# Binding a greasy face and a strand edge on a putative restriction endonuclease

This site posed two chemical problems: covering a broad spread of aliphatic and aromatic side chains, and satisfying the backbone polar groups along a strand edge. The target was a putative restriction endonuclease, possibly a single domain of it, from the thioautotrophic gill symbiont of Bathymodiolus azoricus.

Target sequence: MSTAQGNMADIVCDYGDFGLTVEVTMQGGQRQYETEGEPVTRHLAKVKRETDKPAYCFFIAPNINEACIAYFYGLHKINISYYGGKSTIVPLPLSIFLKNG

Starting 78-residue minibinder: MSKAEAILMLAVLALKTFLKILLSESDDDDSPAAKNARLYRELGYPVDDIEKIFEGIEKSEKEKGVKIRDLDDEEEEQ

Structure prediction before any mutation:
Amino acid sequence: MSTAQGNMADIVCDYGDFGLTVEVTMQGGQRQYETEGEPVTRHLAKVKRETDKPAYCFFIAPNINEACIAYFYGLHKINISYYGGKSTIVPLPLSIFLKNG
Amino acid sequence: MSKAEAILMLAVLALKTFLKILLSESDDDDSPAAKNARLYRELGYPVDDIEKIFEGIEKSEKEKGVKIRDLDDEEEEQ
């Protein structure tokens, strides 16, 4: 079953030594943190548990809200056992490819 | 190429491009990506760790290949 709000990341990759999740959203405003922050983190934690390997996440959106950046930064620094330790979620704004128009 | 492969290639390209912006510190335009990069630098986001992830992905893709799983395709029929 495929949903953006399901219990799984949009894409899960296995690179042998580590796993990667990719999450894509068009959410870009205030609601980005409220709707995506914890689900993205939980999906990453699932991969870490299932593979018993380090795993990382790419969070892709047109723009990345400051609250999300701060949240993901904190998760990178703080061990949280519920999420399998530290969580590395790299926010990647698609706007890097758009010309300023 | 499959949709999943295309999205992954986009993600890796975005990572590479965004790292260049983070490392350069030289372009202070008003683009949303530039604003995000400035915030990352102000917070002290660990660019070195991000570079290691990028290097690991590139190495694995060239040497070992990559297994792309769409968990939705597996159906959870326990």

None of these binders was made or assayed, so every structure and binding effect is a prediction.

The binder laid three helices against the target and paired a short strand with its Val12 and Asp14. Each mutant was made from the incumbent, the best design so far, and compared with it. All swaps were in the binder.

## Phenylalanine in place of Leu8 and Leu43, methionine in place of Glu75

Predicted binding was weaker, and the mutant could not be placed reliably. Leu8 in the first helix had rested on the target's Cys13, and the backbone of Leu43 in the second had hydrogen-bonded to target Tyr73. Glu75 had no lasting contact. Either new ring may have been too bulky.

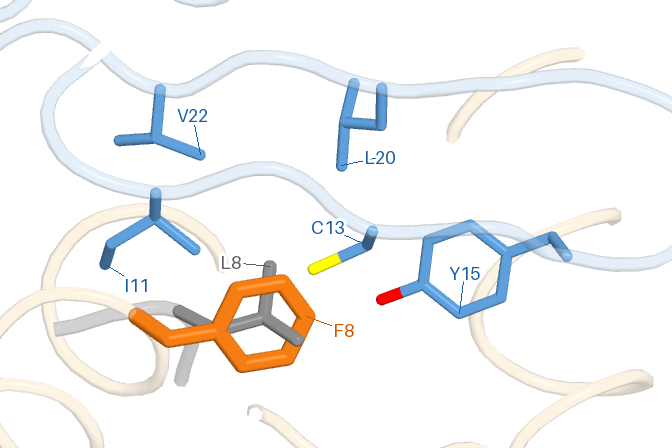
Phenylalanine (orange) in place of Leu8 (gray), with target Ile11, Cys13 and Val22 among the residues in blue. In every panel, a dashed line is a polar contact in that particular model; the discussion ignores those that don't recur across predictions.

## Arginine in place of Ala14, phenylalanine in place of Leu39, asparagine in place of Asp72

These swaps were expected to hurt, again leaving the pose uncertain. Ala14 in the first helix had touched target Leu92 and Phe97, a plausibly poor setting for a long, charged side chain. Leu39 in the second had covered target Glu66 and Ile69, so its swap was also suspect; Asp72 had no stable partner.

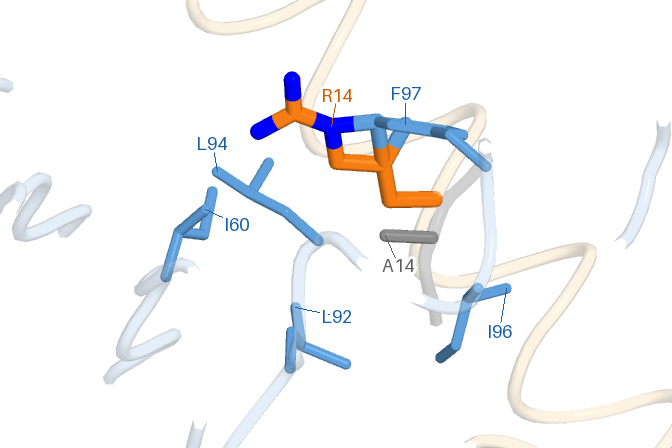
Arginine in place of Ala14, with target Leu92, Leu94 and Phe97.

## Threonine in place of Glu61

Predicted binding improved, and this mutant became the incumbent. Both side chains only grazed target Tyr15 from the third helix, so local contacts did not explain the gain. Farther along, binder Ile68 reached target Ile11 and binder Leu71 formed a backbone hydrogen bond with target Asp10, suggesting better strand pairing.

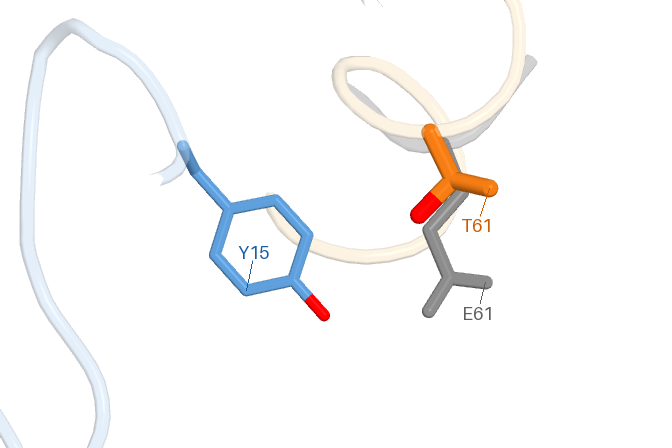
Threonine in place of Glu61, beside target Tyr15.

## Methionine in place of Leu39, tryptophan in place of Pro46, glycine in place of Asp73

This mutant had reduced predicted binding. Methionine kept leucine's partners, and position 73 lost only a faint contact. In the loop after the second helix, proline had touched target His76; tryptophan added target Phe72, Tyr73 and Pro91. However, binder Leu43 and Tyr45 lost their hydrogen bonds, so the large ring may have displaced its neighbors.

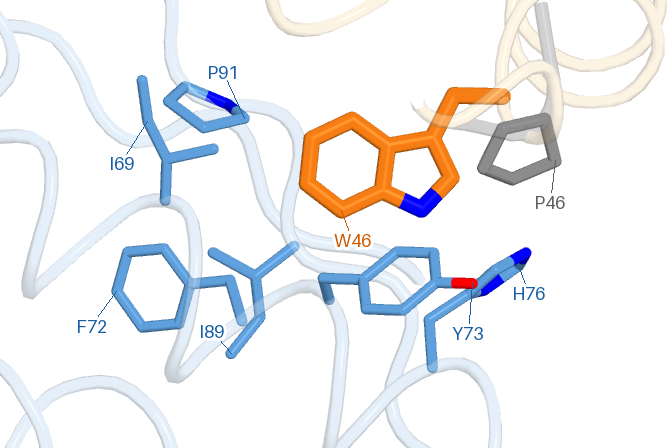
Tryptophan in place of Pro46, with target Phe72, Tyr73, His76 and Pro91.

## Phenylalanine in place of Tyr40, alanine in place of Ile57, glycine in place of Asp70

Predicted binding was much weaker, with no trustworthy pose. Ile57 in the third helix had met the target's Tyr15, Phe18 and Phe58, an aromatic cluster that alanine probably could not fill. The mutant also removed the hydroxyl of Tyr40, hydrogen-bonded to the backbone of target Pro91, and the peripheral Asp70 side chain, so the cause was not isolated.

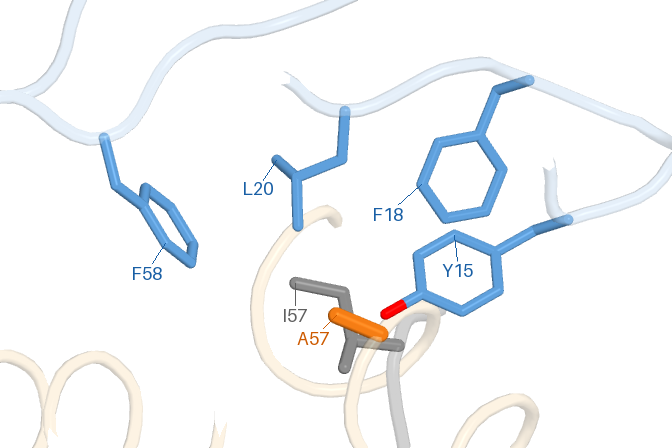
Alanine in place of Ile57, with target Tyr15, Phe18, Leu20 and Phe58.

## Alanine in place of Leu15, phenylalanine in place of Tyr40, glutamine in place of Arg69

The combination was predicted to be harmful. Alanine in the first helix still touched target Phe58 and Leu92, though with less nonpolar surface. Phe40 retained its packing without the hydrogen bond. Gln69 kept the strand pairing but lost arginine's salt bridge to target Glu50, and binder Leu71 let go of target Asp10. Several losses may have added up.

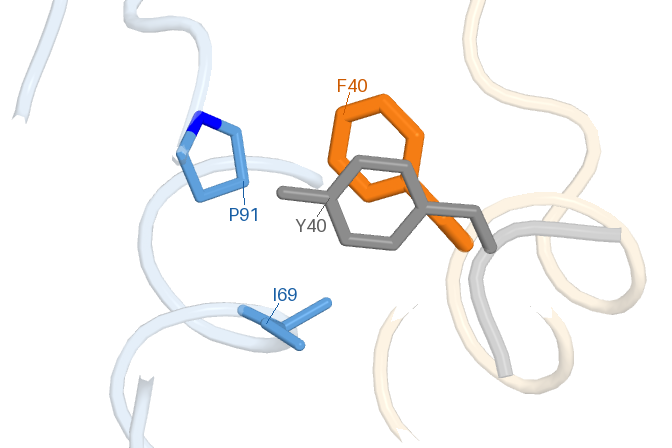
Phenylalanine in place of Tyr40, with target Ile69 and Pro91.

## Glutamine in place of Asn36, alanine in place of Leu43, phenylalanine in place of Tyr45

Predicted binding was essentially unchanged, and the incumbent stayed. Glutamine preserved the second helix's hydrogen bond to the backbone of target Ile64, while Ala43 largely withdrew from target Tyr73. In the loop, Phe45 lost tyrosine's bond to the backbone of target Ile89 but added packing on target Phe72 and Pro91, perhaps compensating.

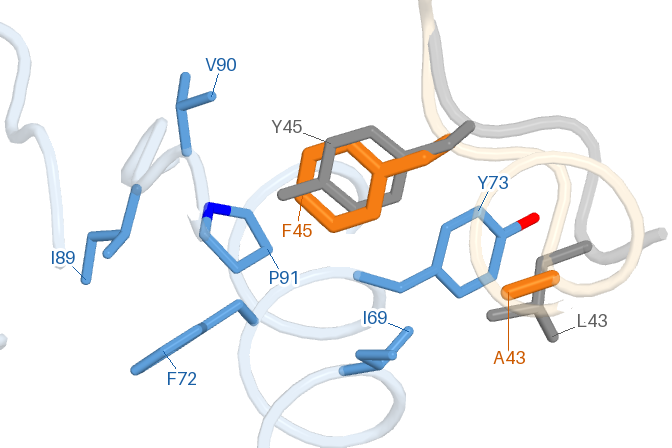
Phenylalanine in place of Tyr45 and alanine in place of Leu43, with target Phe72, Tyr73, Ile89 and Pro91.

## Phenylalanine in place of Leu10, glutamate in place of Asp49, threonine in place of Asp72

These swaps were predicted to be harmless but brought no advance. Position 10 in the first helix lost target Leu94, Glu49 in the third kept a hydrogen bond to target His76, and position 72 stopped brushing target Thr3. The lost contacts were apparently dispensable here.

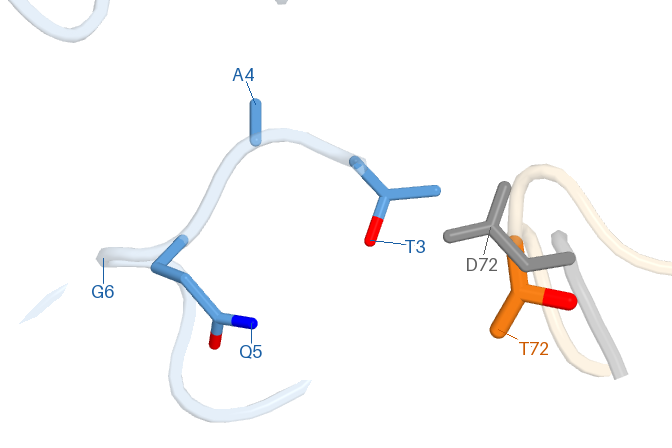
Threonine in place of Asp72, with target Thr3 through Gly6.

## Leucine in place of Phe18 and Tyr45, valine in place of Leu39

Predicted binding fell sharply, and no dependable pose emerged. Phe18 in the first helix had covered target Leu92, Pro93 and Ile96, while Tyr45 and Leu39 had lain against the target helix carrying Ile69 and Tyr73. Shrinking all three may have stripped away too much packing.

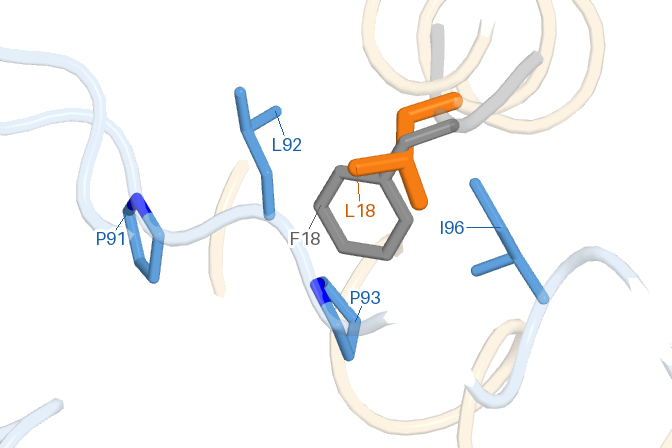
Leucine in place of Phe18, with target Leu92, Pro93 and Ile96.

## Asparagine in place of Asp73

Predicted binding stayed about level, so the swap was not kept. Aspartate in the binder's tail had barely reached target Thr3, and asparagine found no regular partner. The charge seemed unimportant.

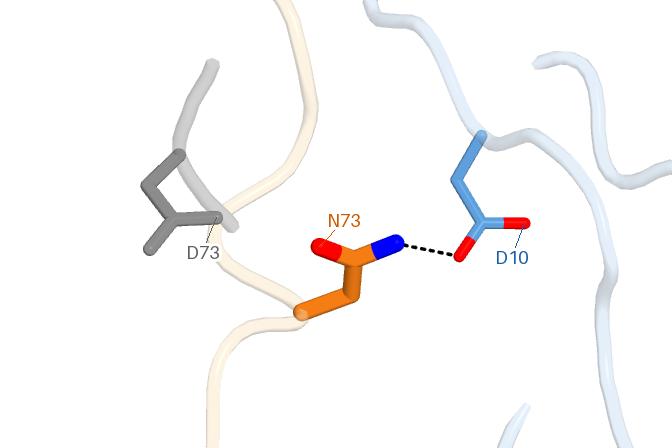
Asparagine in place of Asp73, with the old binder overlaid on the new pose near target Asp10.

## Methionine in place of Ala4, arginine in place of Thr61, serine in place of Asp72

This mutant was expected to bind more weakly. Methionine in the first helix turned a glancing contact with target Ile11 into packing, while positions 61 and 72 lost faint contacts with target Tyr15 and Thr3. These small changes offered no clear explanation.

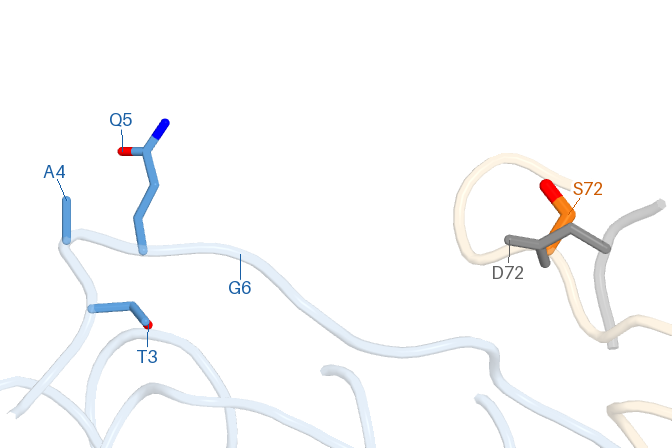
Serine in place of Asp72, with target Thr3 through Gly6.

## Threonine in place of Ala14, tyrosine in place of Ala33, valine in place of Leu43

Predicted binding was stronger, and all three swaps entered the incumbent. Thr14 and Val43 kept their predecessors' contacts. In the second helix, Tyr33 lost alanine's backbone hydrogen bond to target Ser95 but spread from target Ile96 onto Pro93 and Lys99. That broader cover was a plausible, though unisolated, source of the gain.

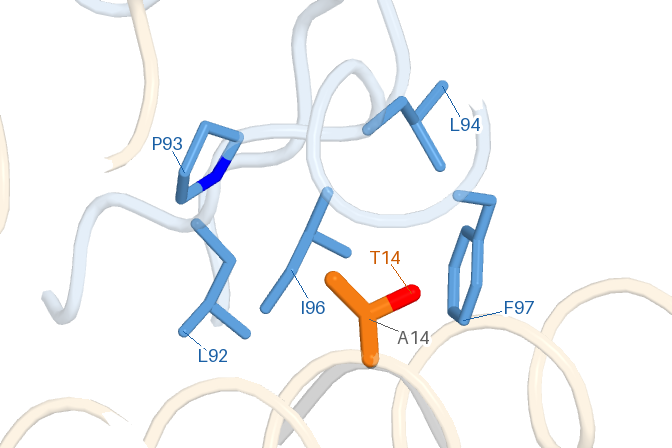
Threonine in place of Ala14, with target Leu92 and Phe97.

## Phenylalanine in place of Leu15

This single swap was predicted to be very harmful. The ring kept leucine's contacts with target Phe58 and Leu92 and added target Val90, yet binder Pro32, Tyr33 and Tyr45 each lost a partner. Extra bulk at this central position probably shifted the binder's seating.

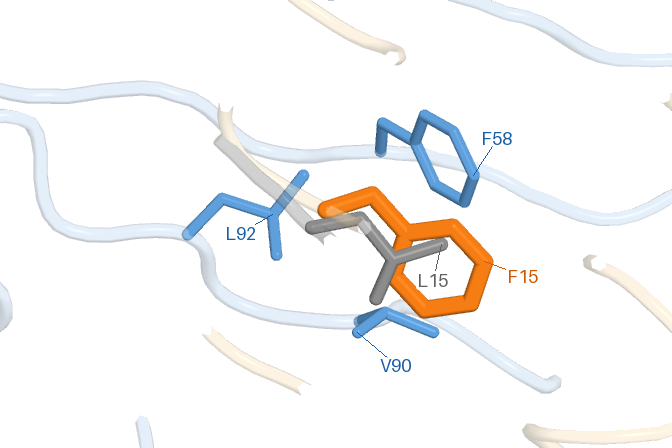
Phenylalanine in place of Leu15, with target Phe58, Val90 and Leu92.

## Glycine in place of Asn36, valine in place of Ile57, arginine in place of Lys67, alanine in place of Glu74

Predicted binding was greatly reduced. Val57 still met the aromatic cluster, Arg67 still paired with target Asp14, and position 74 remained unengaged. Glycine lost asparagine's hydrogen bond to target Ile64 and all its packing, and may have loosened the second helix, making it the likeliest cause.

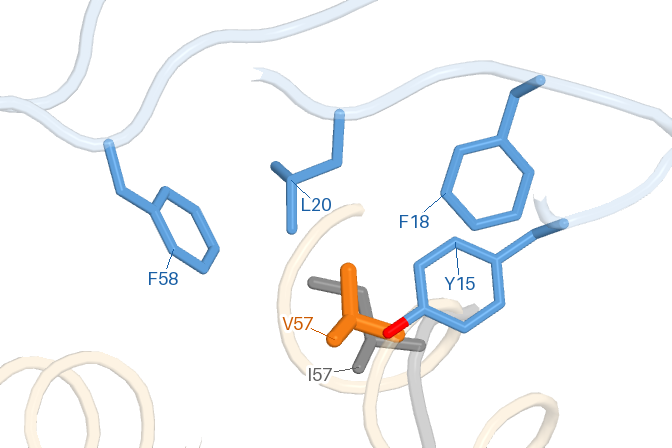
Valine in place of Ile57, with target Tyr15, Phe18, Leu20 and Phe58.

## Methionine in place of Tyr40, glutamate in place of Asp49, glycine in place of Asp70, asparagine in place of Glu77

Together these swaps were expected to help, and the mutant became the incumbent. Met40 packed on target Ile69 and Pro91 without tyrosine's hydrogen bond, Glu49 only skimmed target His76, and positions 70 and 77 stayed marginal. The contacts did not account for the gain, but showed that position 40 could do without a hydroxyl.

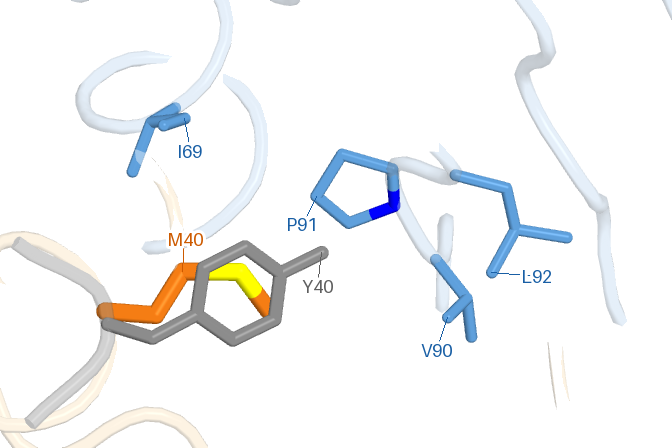
Methionine in place of Tyr40, with target Ile69 and Pro91.

## Glutamine in place of Asn36, glutamate in place of Leu39, methionine in place of Lys67

Much weaker binding was predicted. Gln36 and Met67 kept their hydrogen bonds, but Glu39 lost leucine's contacts with target Glu66 and Ile69, and binder Met40 also came off that isoleucine. A carboxylate was probably ill suited to a nonpolar patch beside another acid.

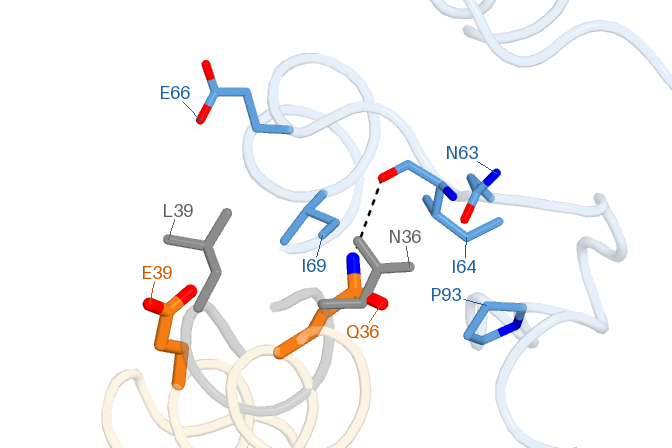
Glutamine in place of Asn36 and glutamate in place of Leu39, with target Ile64, Glu66 and Ile69.

## Phenylalanine in place of Leu15, arginine in place of Ser60, valine in place of Ile68

Predicted binding was far weaker. Arg60 in the third helix added a salt bridge to target Asp17, while Val68 in the strand lost target Ile11. Phe15 again reached target Val90, and binder Ile53 left target Phe58. Given its effect alone, the phenylalanine was the leading suspect.

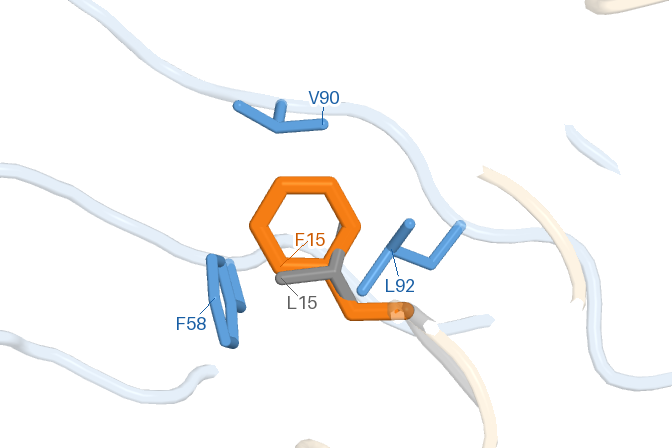
Phenylalanine in place of Leu15, with target Phe58, Val90 and Leu92.

## The resulting design and what the target wants

The best design was the mutant that introduced Met40. It carried Thr14, Tyr33, Met40, Val43, Glu49, Thr61, Gly70 and Asn77, with a confidently modelled interface and far stronger predicted binding than the start.

Final sequence: MSKAEAILMLAVLTLKTFLKILLSESDDDDSPYAKNARLMREVGYPVDEIEKIFEGIEKSTKEKGVKIRGLDDEEENQ

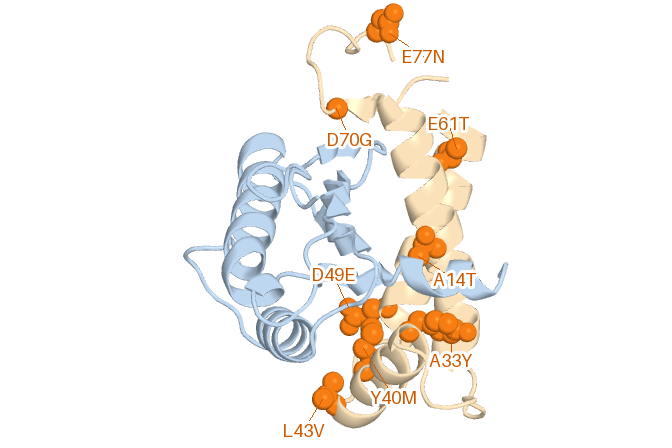
The final complex, with the target pale blue, the binder pale orange and the changed side chains as orange spheres.

The predictions favored closely fitted nonpolar side chains, though most evidence came from combined swaps. On the binder, that meant leucine at 15 and isoleucine at 57 around target Phe58, a small uncharged residue at 14, and aromatics at 18 and 33 over target Pro93 and Ile96. Leu39, Met40 and an aromatic at 45 covered the target's Ile69, Tyr73 and Pro91.

The favored polar contacts were an amide at binder position 36, bonded to the backbone of target Ile64, and backbone pairing from binder positions 67, 69 and 71 to target Asp14, Val12 and Asp10. The tail beyond contributed little contact.

The clearest thing to avoid was phenylalanine at binder position 15. Charge at 14 or 39, glycine at 36, alanine at 57 and tryptophan at 46 also appeared only in mutants with weaker predicted binding. Extra contacts at a swapped residue were a poor guide when its neighbors lost theirs.